# Nanobody design review: CdiI immunity protein domain-containing protein from Gimesia aquarii

Target sequence: MSDDHRDDDDGMEESDPFLFGLFEHLFDDDYPLSEEVIQFRKDFTVKQLGDYLAEYKHYDRYVGEEAIHKWIMDKYSWLPHQIKELSWGELDFILRDNEINEAVQFGHDKYKSD

Starting nanobody, numbered sequentially like the target: QVQLQESGGGLVQPGGSLRLSCAASGLTIRNSLLSWYRQAPGKERELVATTYGGDGDTQYADSVKGRFTISRDNAKNTVSLQMNSLKPEDTAVYYCNLFRLYNNRGEDYWGQGTQVTVSS

The predicted pose of the binder on its target:
């Protein structure tokens, strides 16, 4: 059960770029960003996804990061402390889900400009 | 297509003030991370100020804290940088940046830049 992550997990550190997923463009390859800017972009991305998700799922009392936590708790039955221990790589992996993609597309369509 | 256009740059004496403006077209800035960067000749581009969310999520480079103020006007679809107590060290090309989540990835948009020169 826990064996498939042991052999190649060293690339999952908080400062590492996500392999493929929701946070693909957090780093600017042409203009290196400081760790503070990268962290600010991570926080913003989490907040924006959570806001889209809350509206898409009609959460009344959860926005931003809390909406993401609510979604994880509903889908996987994890407790809040288990969610708080997730690395960025683990969070990105968990959020690779069709419903998350639908929420992002919903938010994008809502704020699209002609 | 998304377009960012900076204005307000120019030549100013030390201690003076300038207000930069960045007008966005092709998308709303309402749910975007908005930033000002600057690049002096021979130096790396550096963050000056950035803001997201509602009203309170704003950060400044240490070198400009207390002198520069970033603000947004969602109705006019603009972000501004008020620059006070300008120093020769603030001389640079200033770039507006918009970052947002789009289609499961982050997207960056950059303006063309506006020159600020602080010289006696």
């Amino acid at each position: 059960m826990s064996d498939d992550h042991r052999d190649d997990d060293d690339g999952m550190e908080e400062s590492d770029p996500f392999l493929f997923g929701l946070f693909e463009h957090l780093f600017d390859d042409d203009y290196p960003l400081s760790e503070e800017v990268i962290q600010f972009r991570k926080d913003f991305t989490v907040k924006q996804l959570g806001d889209y998700l809350a509206e898409y799922k009609h959460y009344d009392r959860y926005v931003g990061e809390e909406a993401i936590h609510k979604w994880i708790m509903d889908k996987y039955s994890w407790l809040p402390h288990q969610i708080k221990e997730l690395s960025w790589g683990e969070l990105d992996f968990i959020l690779r889900d069709n419903e998350i993609n639908e929420a992002v597309q919903f938010g994008h369509d809502k704020y699209k400009s002609d | 297509q998304v377009q960012l256009q900076e204005s307000g740059g120019g030549l100013v004496q030390p201690g003076g003030s300038l207000r930069l403006s960045c007008a966005a077209s092709g998308l709303t800035i309402r749910n975007s991370l908005l930033s000002w960067y600057r690049q002096a000749p021979g130096k790396e581009r550096e963050l000056v100020a950035t803001t997201y969310g509602g009203d309170g999520d704003t950060q400044y480079a240490d070198s400009v804290k207390g002198r520069f103020t970033i603000s947004r006007d969602n109705a006019k679809n603009t972000v501004s940088l008020q620059m006070n107590s300008l120093k020769p060290e603030d001389t640079a090309v200033y770039y507006c940046n918009l970052f947002r989540l789009y289609n499961n990835r982050g997207e960056d948009y950059w303006g063309q830049g506006t020159q600020v020169t602080v010289s006696s």

All structures here were computed, and the binding outcomes were judged from their interfaces rather than measured.

## CDR3 and nearby CDR1 positions

The L101F/G106L mutant was predicted to bind better than the starting design. Both mutations enlarged CDR3 side chains, and the pose shifted. Leu101 had lain against the target's Gln48, Leu49, Tyr52 and Val104; Phe101 kept the last two and reached Leu19. Gly106 had offered only a backbone hydrogen bond to target His25, whereas Leu106 met Leu22, Phe23 and Leu26. Burying more hydrophobic surface probably helped, and this mutant became the parent.

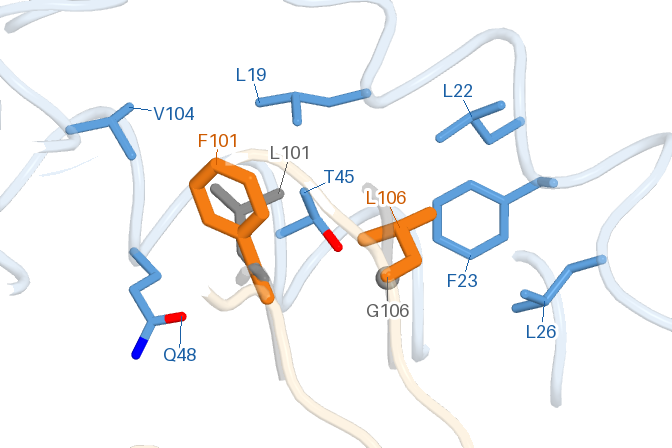
L101F/G106L near target Leu22, Leu26 and Val104, with old side chains gray, new ones orange and target residues blue. In every panel, a dashed line is a polar contact in that particular model; the text goes by what most predictions agree on, which may be fewer bonds.

Against the parent, T28S/F101L left predicted binding about the same. In CDR1, Ser28 gave up threonine's contact with target Ser113. Leu101 returned to the target's Gln48 and Leu49, with backbone hydrogen bonds to Gln48 and Tyr52. Either hydrophobic side chain seemed acceptable in this pocket, and the parent stayed.

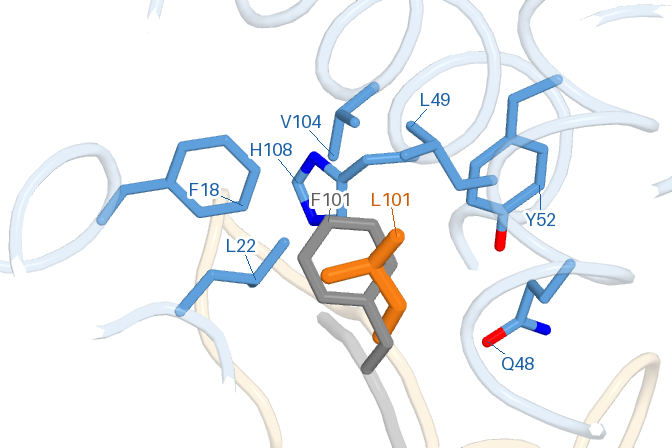
F101L among target Gln48, Leu49, Tyr52 and Val104.

For N104Y, the predicted outcome was a loss of affinity. CDR3's Asn104 had only grazed the target, while tyrosine rested on its Pro17, Asn101 and Val104 and hydrogen-bonded to the Asn101 backbone. These added contacts did not explain the decline.

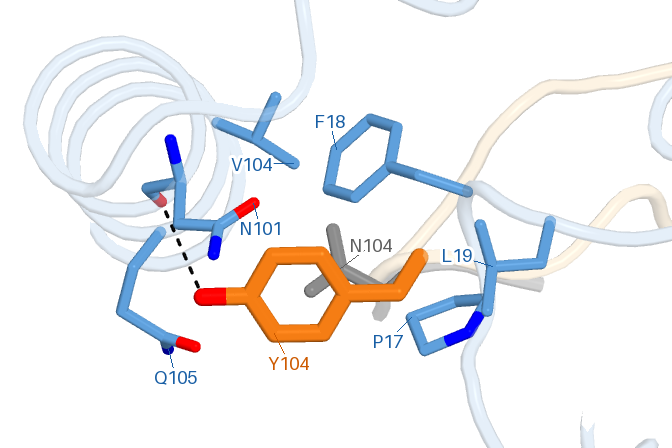
N104Y beside target Pro17, Asn101 and Val104.

F101L/N104G amounted to a neutral change in modelled binding. Leu101 again filled the pocket around target Leu49 and Tyr52, and Gly104, like asparagine, made only glancing contact. Neither the ring at 101 nor the side chain at 104 looked essential in this parent.

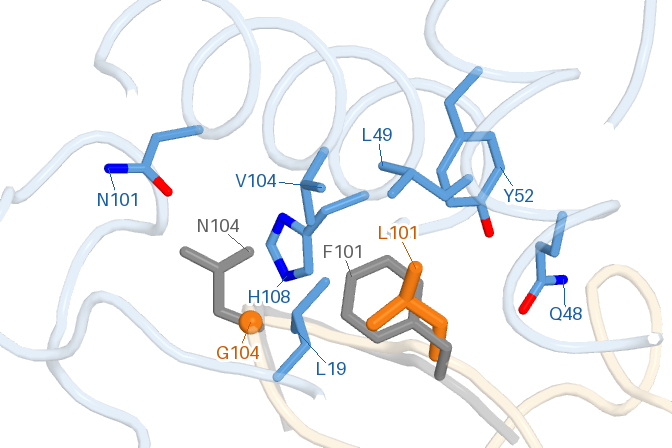
F101L/N104G near target Leu49, Tyr52 and Val104.

With L33E/L106N, the binder's predicted grip loosened greatly, and no reliable pose emerged. CDR1's Leu33 had covered target Phe40 and Phe44, and Leu106 had covered Leu22, Phe23 and Leu26. Charged or polar groups likely suited these oily patches poorly, though neither mutation was tested alone.

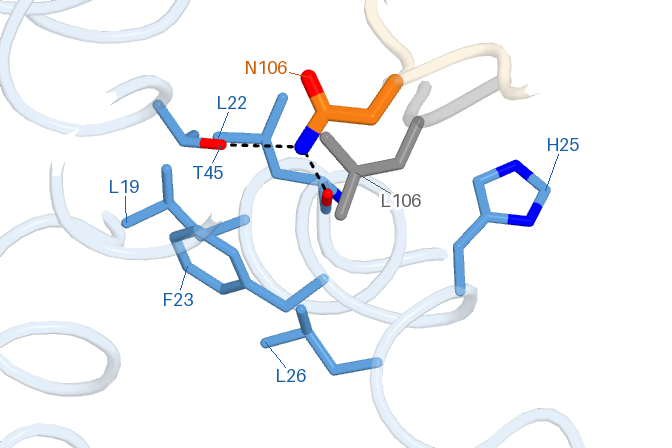
L106N with target Leu22, Phe23 and Leu26.

## The CDR1 and CDR2 face

Once D57M was introduced, the nanobody became a tighter binder in prediction. Asp57, in CDR2, had just brushed target Phe40 and Lys47, and methionine found no consistent partner, although later models placed it against Lys47. Binder Phe101 also gained target Phe18. The local contacts offered no clear reason for the gain, but D57M was carried forward.

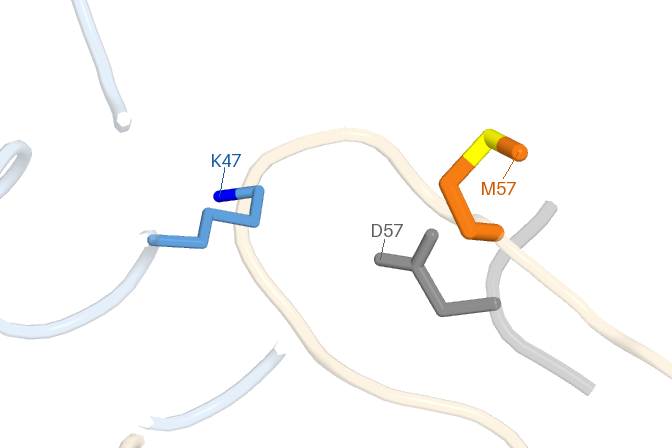
D57M near target Lys47.

The N31Y/Y102D mutant was expected to bind worse. In CDR1, Tyr31 kept asparagine's contact with target Tyr111 but lost its hydrogen bond to target Tyr52. In CDR3, the short, charged Asp102 hardly reached target His108, where tyrosine had rested. Either loss could have mattered.

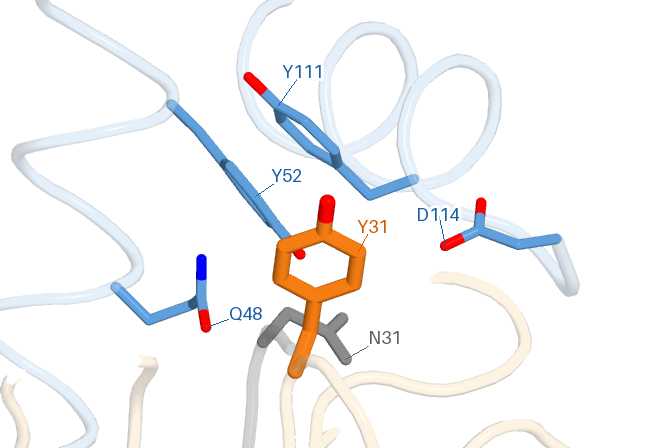
N31Y near target Tyr52 and Tyr111.

Compared with the parent, S32A/T50W was predicted to make a better binder. CDR1 position 32 stayed at the margin of target Gln48. In CDR2, Trp50 took over threonine's contact with target Phe40, and framework Leu47 replaced binder Gln59 alongside it. Binder Tyr102 gained hydrogen bonds to the backbone of target His108 and Lys112. The broad indole plausibly covered Phe40 better, but its share could not be separated from that of S32A. Both entered the parent.

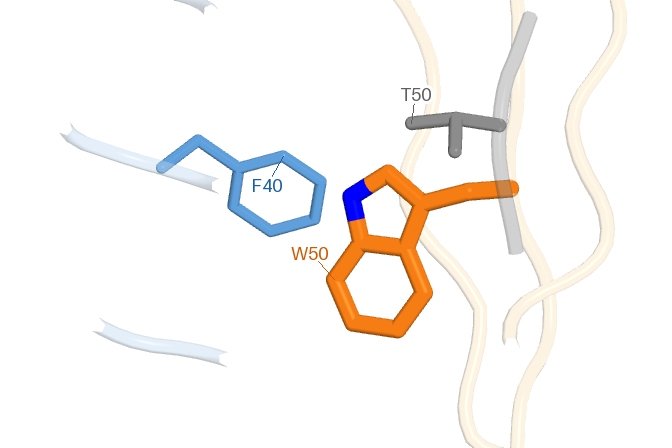
T50W against target Phe40.

For N31Y alone, the prediction was reduced affinity. Tyrosine retained the backbone hydrogen bond to target Gln48 and the contact with Tyr111, but traded asparagine's bond to target Tyr52 for one to Asp114. Binder Arg30 left Tyr111, and binder Tyr102 lost both bonds to the target backbone. The larger ring apparently disturbed a network that asparagine fitted.

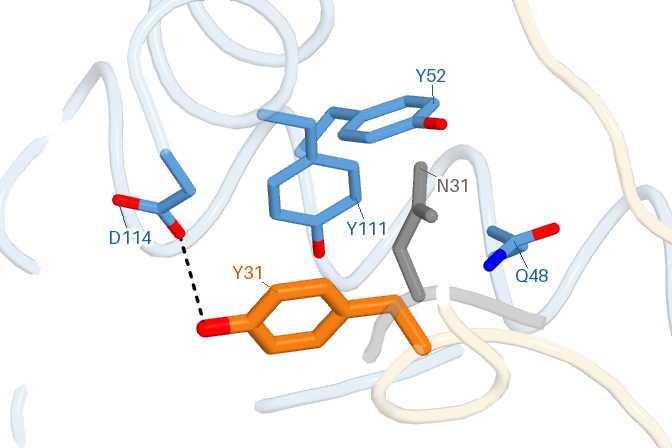
N31Y among target Gln48, Tyr52, Tyr111 and Asp114.

W50L/R100S was a large downgrade in computed binding. Leu50 still touched target Phe40, but binder Leu33 no longer did, and binder Asn31 lost its bond to target Tyr52. CDR3 position 100 made little contact as either arginine or serine. Thinner coverage of Phe40 was one possible cause; Arg100 might also have supported its loop.

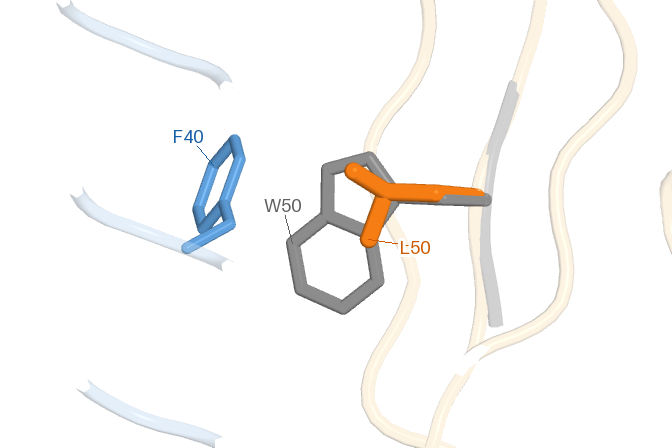
W50L at target Phe40, with the old binder laid onto the new pose.

The binder's modelled hold weakened sharply with N31Y/N104G. Tyr31 kept only target Tyr111, losing the bonds to Gln48 and Tyr52, while Gly104 remained peripheral. Binder Leu33, Phe99 and Phe101 each shed a hydrophobic contact. The drop exceeded that of N31Y alone, perhaps because a more flexible CDR3 compounded it.

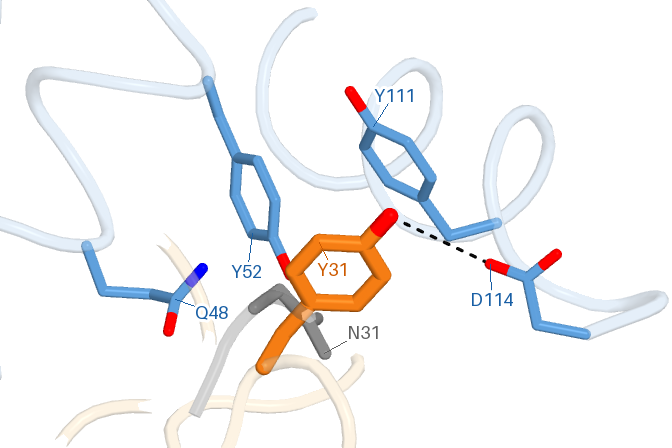
N31Y with target Gln48, Tyr52 and Tyr111.

## The CDR3 tip and CDR2 edge

Once Y102F was made, the binder was predicted to be neither tighter nor weaker. Removing the hydroxyl cost the hydrogen bonds to the backbone of target His108 and Lys112, but the ring lay against both residues and Tyr111. The ring therefore seemed to matter more than those bonds. The parent kept tyrosine.

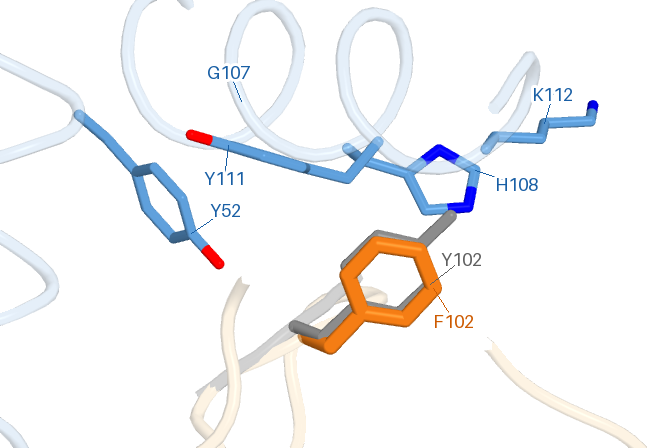
Y102F against target His108, Tyr111 and Lys112.

The N104R mutant was expected to bind about as well as the parent. Like asparagine, arginine only skimmed target Leu22 and Val104, and it formed no salt bridge. Its charge appeared to be tolerated at this edge without adding anything.

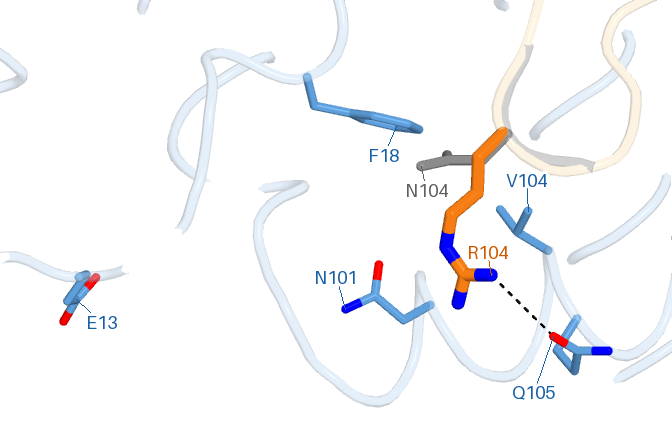
N104R near target Asn101 and Val104.

Against the parent, M57I/F101M was predicted to leave a much poorer binder. Ile57 lost methionine's contact with target Lys47. Met101 stayed in the pocket but gave up target Phe18, Leu22 and the backbone bond to Tyr52. A slim, flexible chain may have filled the space less well than a ring, though the branched Ile57 could also have contributed.

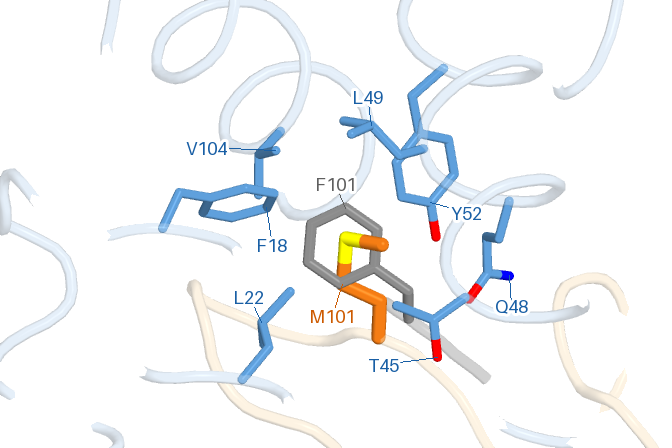
F101M among target Phe18, Leu22, Leu49 and Tyr52.

For F101L/Y102T, the computed result was lower affinity. Leu101 kept every pocket partner except target Phe18. Thr102 still met target His108 but lost Tyr111 and both backbone bonds. Since earlier mutants had tolerated Leu101, the missing ring at 102 was the likelier cause, although the parent had changed since then.

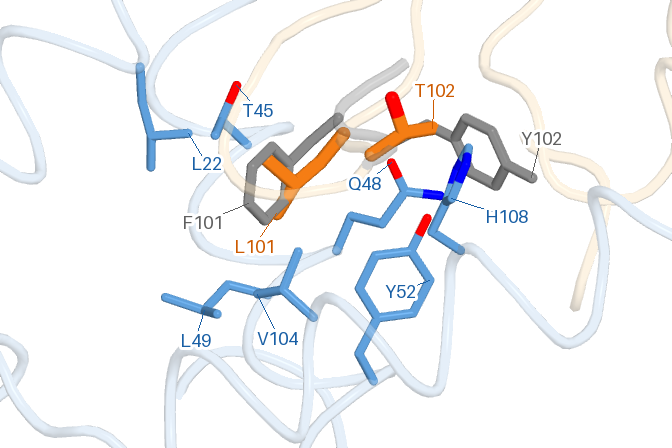
F101L/Y102T near target Leu49, Tyr52 and His108.

## Around the central pocket

G26N/F99W was a major setback for predicted binding. CDR1's Gly26 had scarcely reached target Ser113, and asparagine made no lasting contact. In CDR3, Trp99 kept phenylalanine's partners, target Leu26, Arg41 and Phe44, and added Phe23. The contacts did not account for the loss; crowding at 99 or backbone strain at 26 might have.

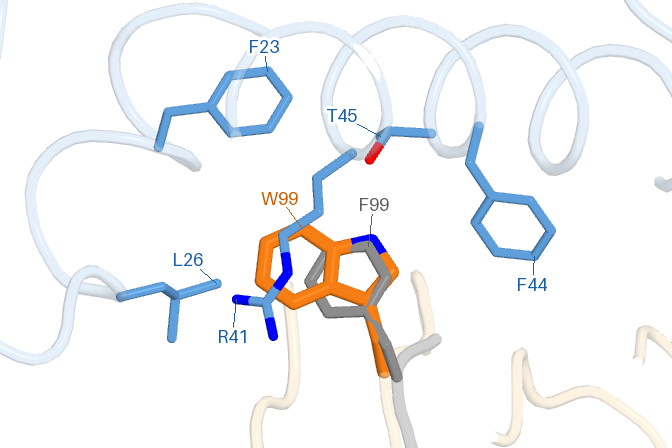
F99W among target Phe23, Leu26, Arg41 and Phe44.

R30W/R105V loosened the modelled grip considerably. CDR1's Trp30 leaned on target Tyr111 as arginine had, and CDR3 position 105 stayed on the fringe of target Leu22. Contacts again gave no explanation, but the pair removed two positive charges facing an acidic target.

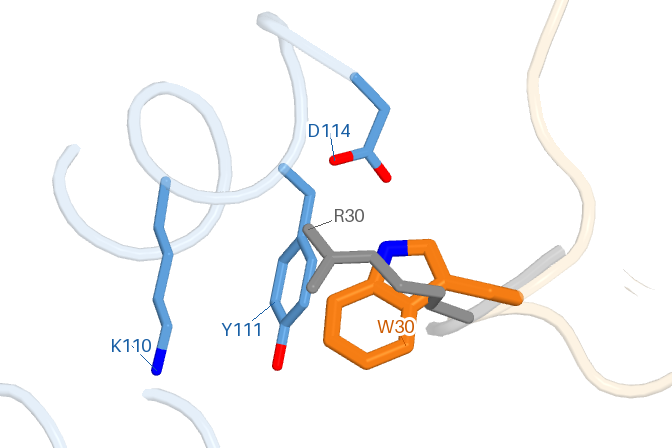
R30W near target Lys110, Tyr111 and Asp114.

Once M57D/F101L restored two starting residues, the binder became weaker in prediction. Asp57 lost the contact with target Lys47, and Leu101 lost target Phe18 and Thr45. A new salt bridge from binder Arg30 to target Asp114 did not compensate. The result agreed with the earlier gain from D57M, though F101L may have shared the cost.

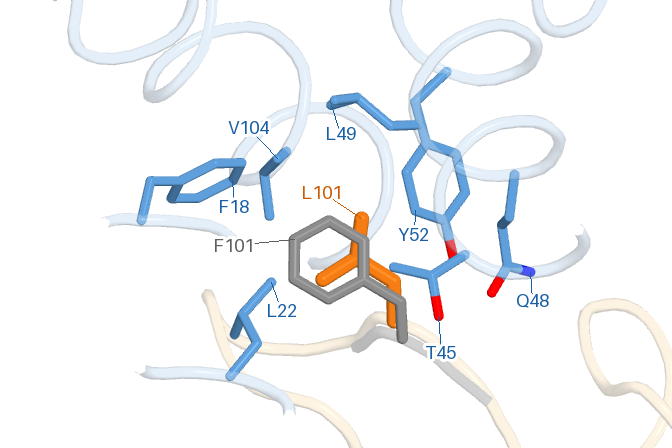
F101L among target Phe18, Thr45, Leu49 and Tyr52.

## The resulting complex

The best design overall was the S32A/T50W mutant, carrying S32A/T50W/D57M/L101F/G106L relative to the start. It was predicted to bind far better than the starting nanobody, with a confidently modelled interface.

Final sequence: QVQLQESGGGLVQPGGSLRLSCAASGLTIRNALLSWYRQAPGKERELVAWTYGGDGMTQYADSVKGRFTISRDNAKNTVSLQMNSLKPEDTAVYYCNLFRFYNNRLEDYWGQGTQVTVSS

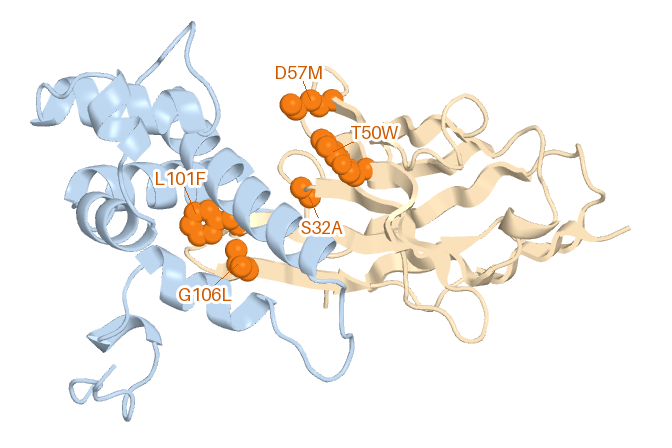
The whole final complex, with the target pale blue, the binder pale orange and side chains that differ from the start as orange spheres.

## What this target wants

The predictions favored hydrophobic coverage of the target's helices. Binder Phe101 filled the pocket formed by Phe18, Leu22, Leu49, Tyr52 and Val104, with leucine tolerated in an earlier parent. Binder Leu106 and Phe99 covered the patch around target Leu26, while binder Leu33 and Trp50 covered Phe40. Most of the evidence for these positions came from paired mutations.

Around that core, the models favored a compact hydrogen-bonding asparagine at binder position 31, an aromatic ring at 102 against target His108 and Tyr111, and methionine over aspartate at 57. Binder Asp108 paired with target Arg41 in both the starting and final designs but was never varied.

The clearest changes to avoid were tyrosine at binder positions 31 and 104, each unfavorable alone. Paired results also argued against polar residues at 33 and 106, smaller side chains at 50 and 102, methionine at 101, tryptophan at 99, and replacing both Arg30 and Arg105 with hydrophobic residues. Extra bulk was no guarantee of better predicted binding, even when it added contacts.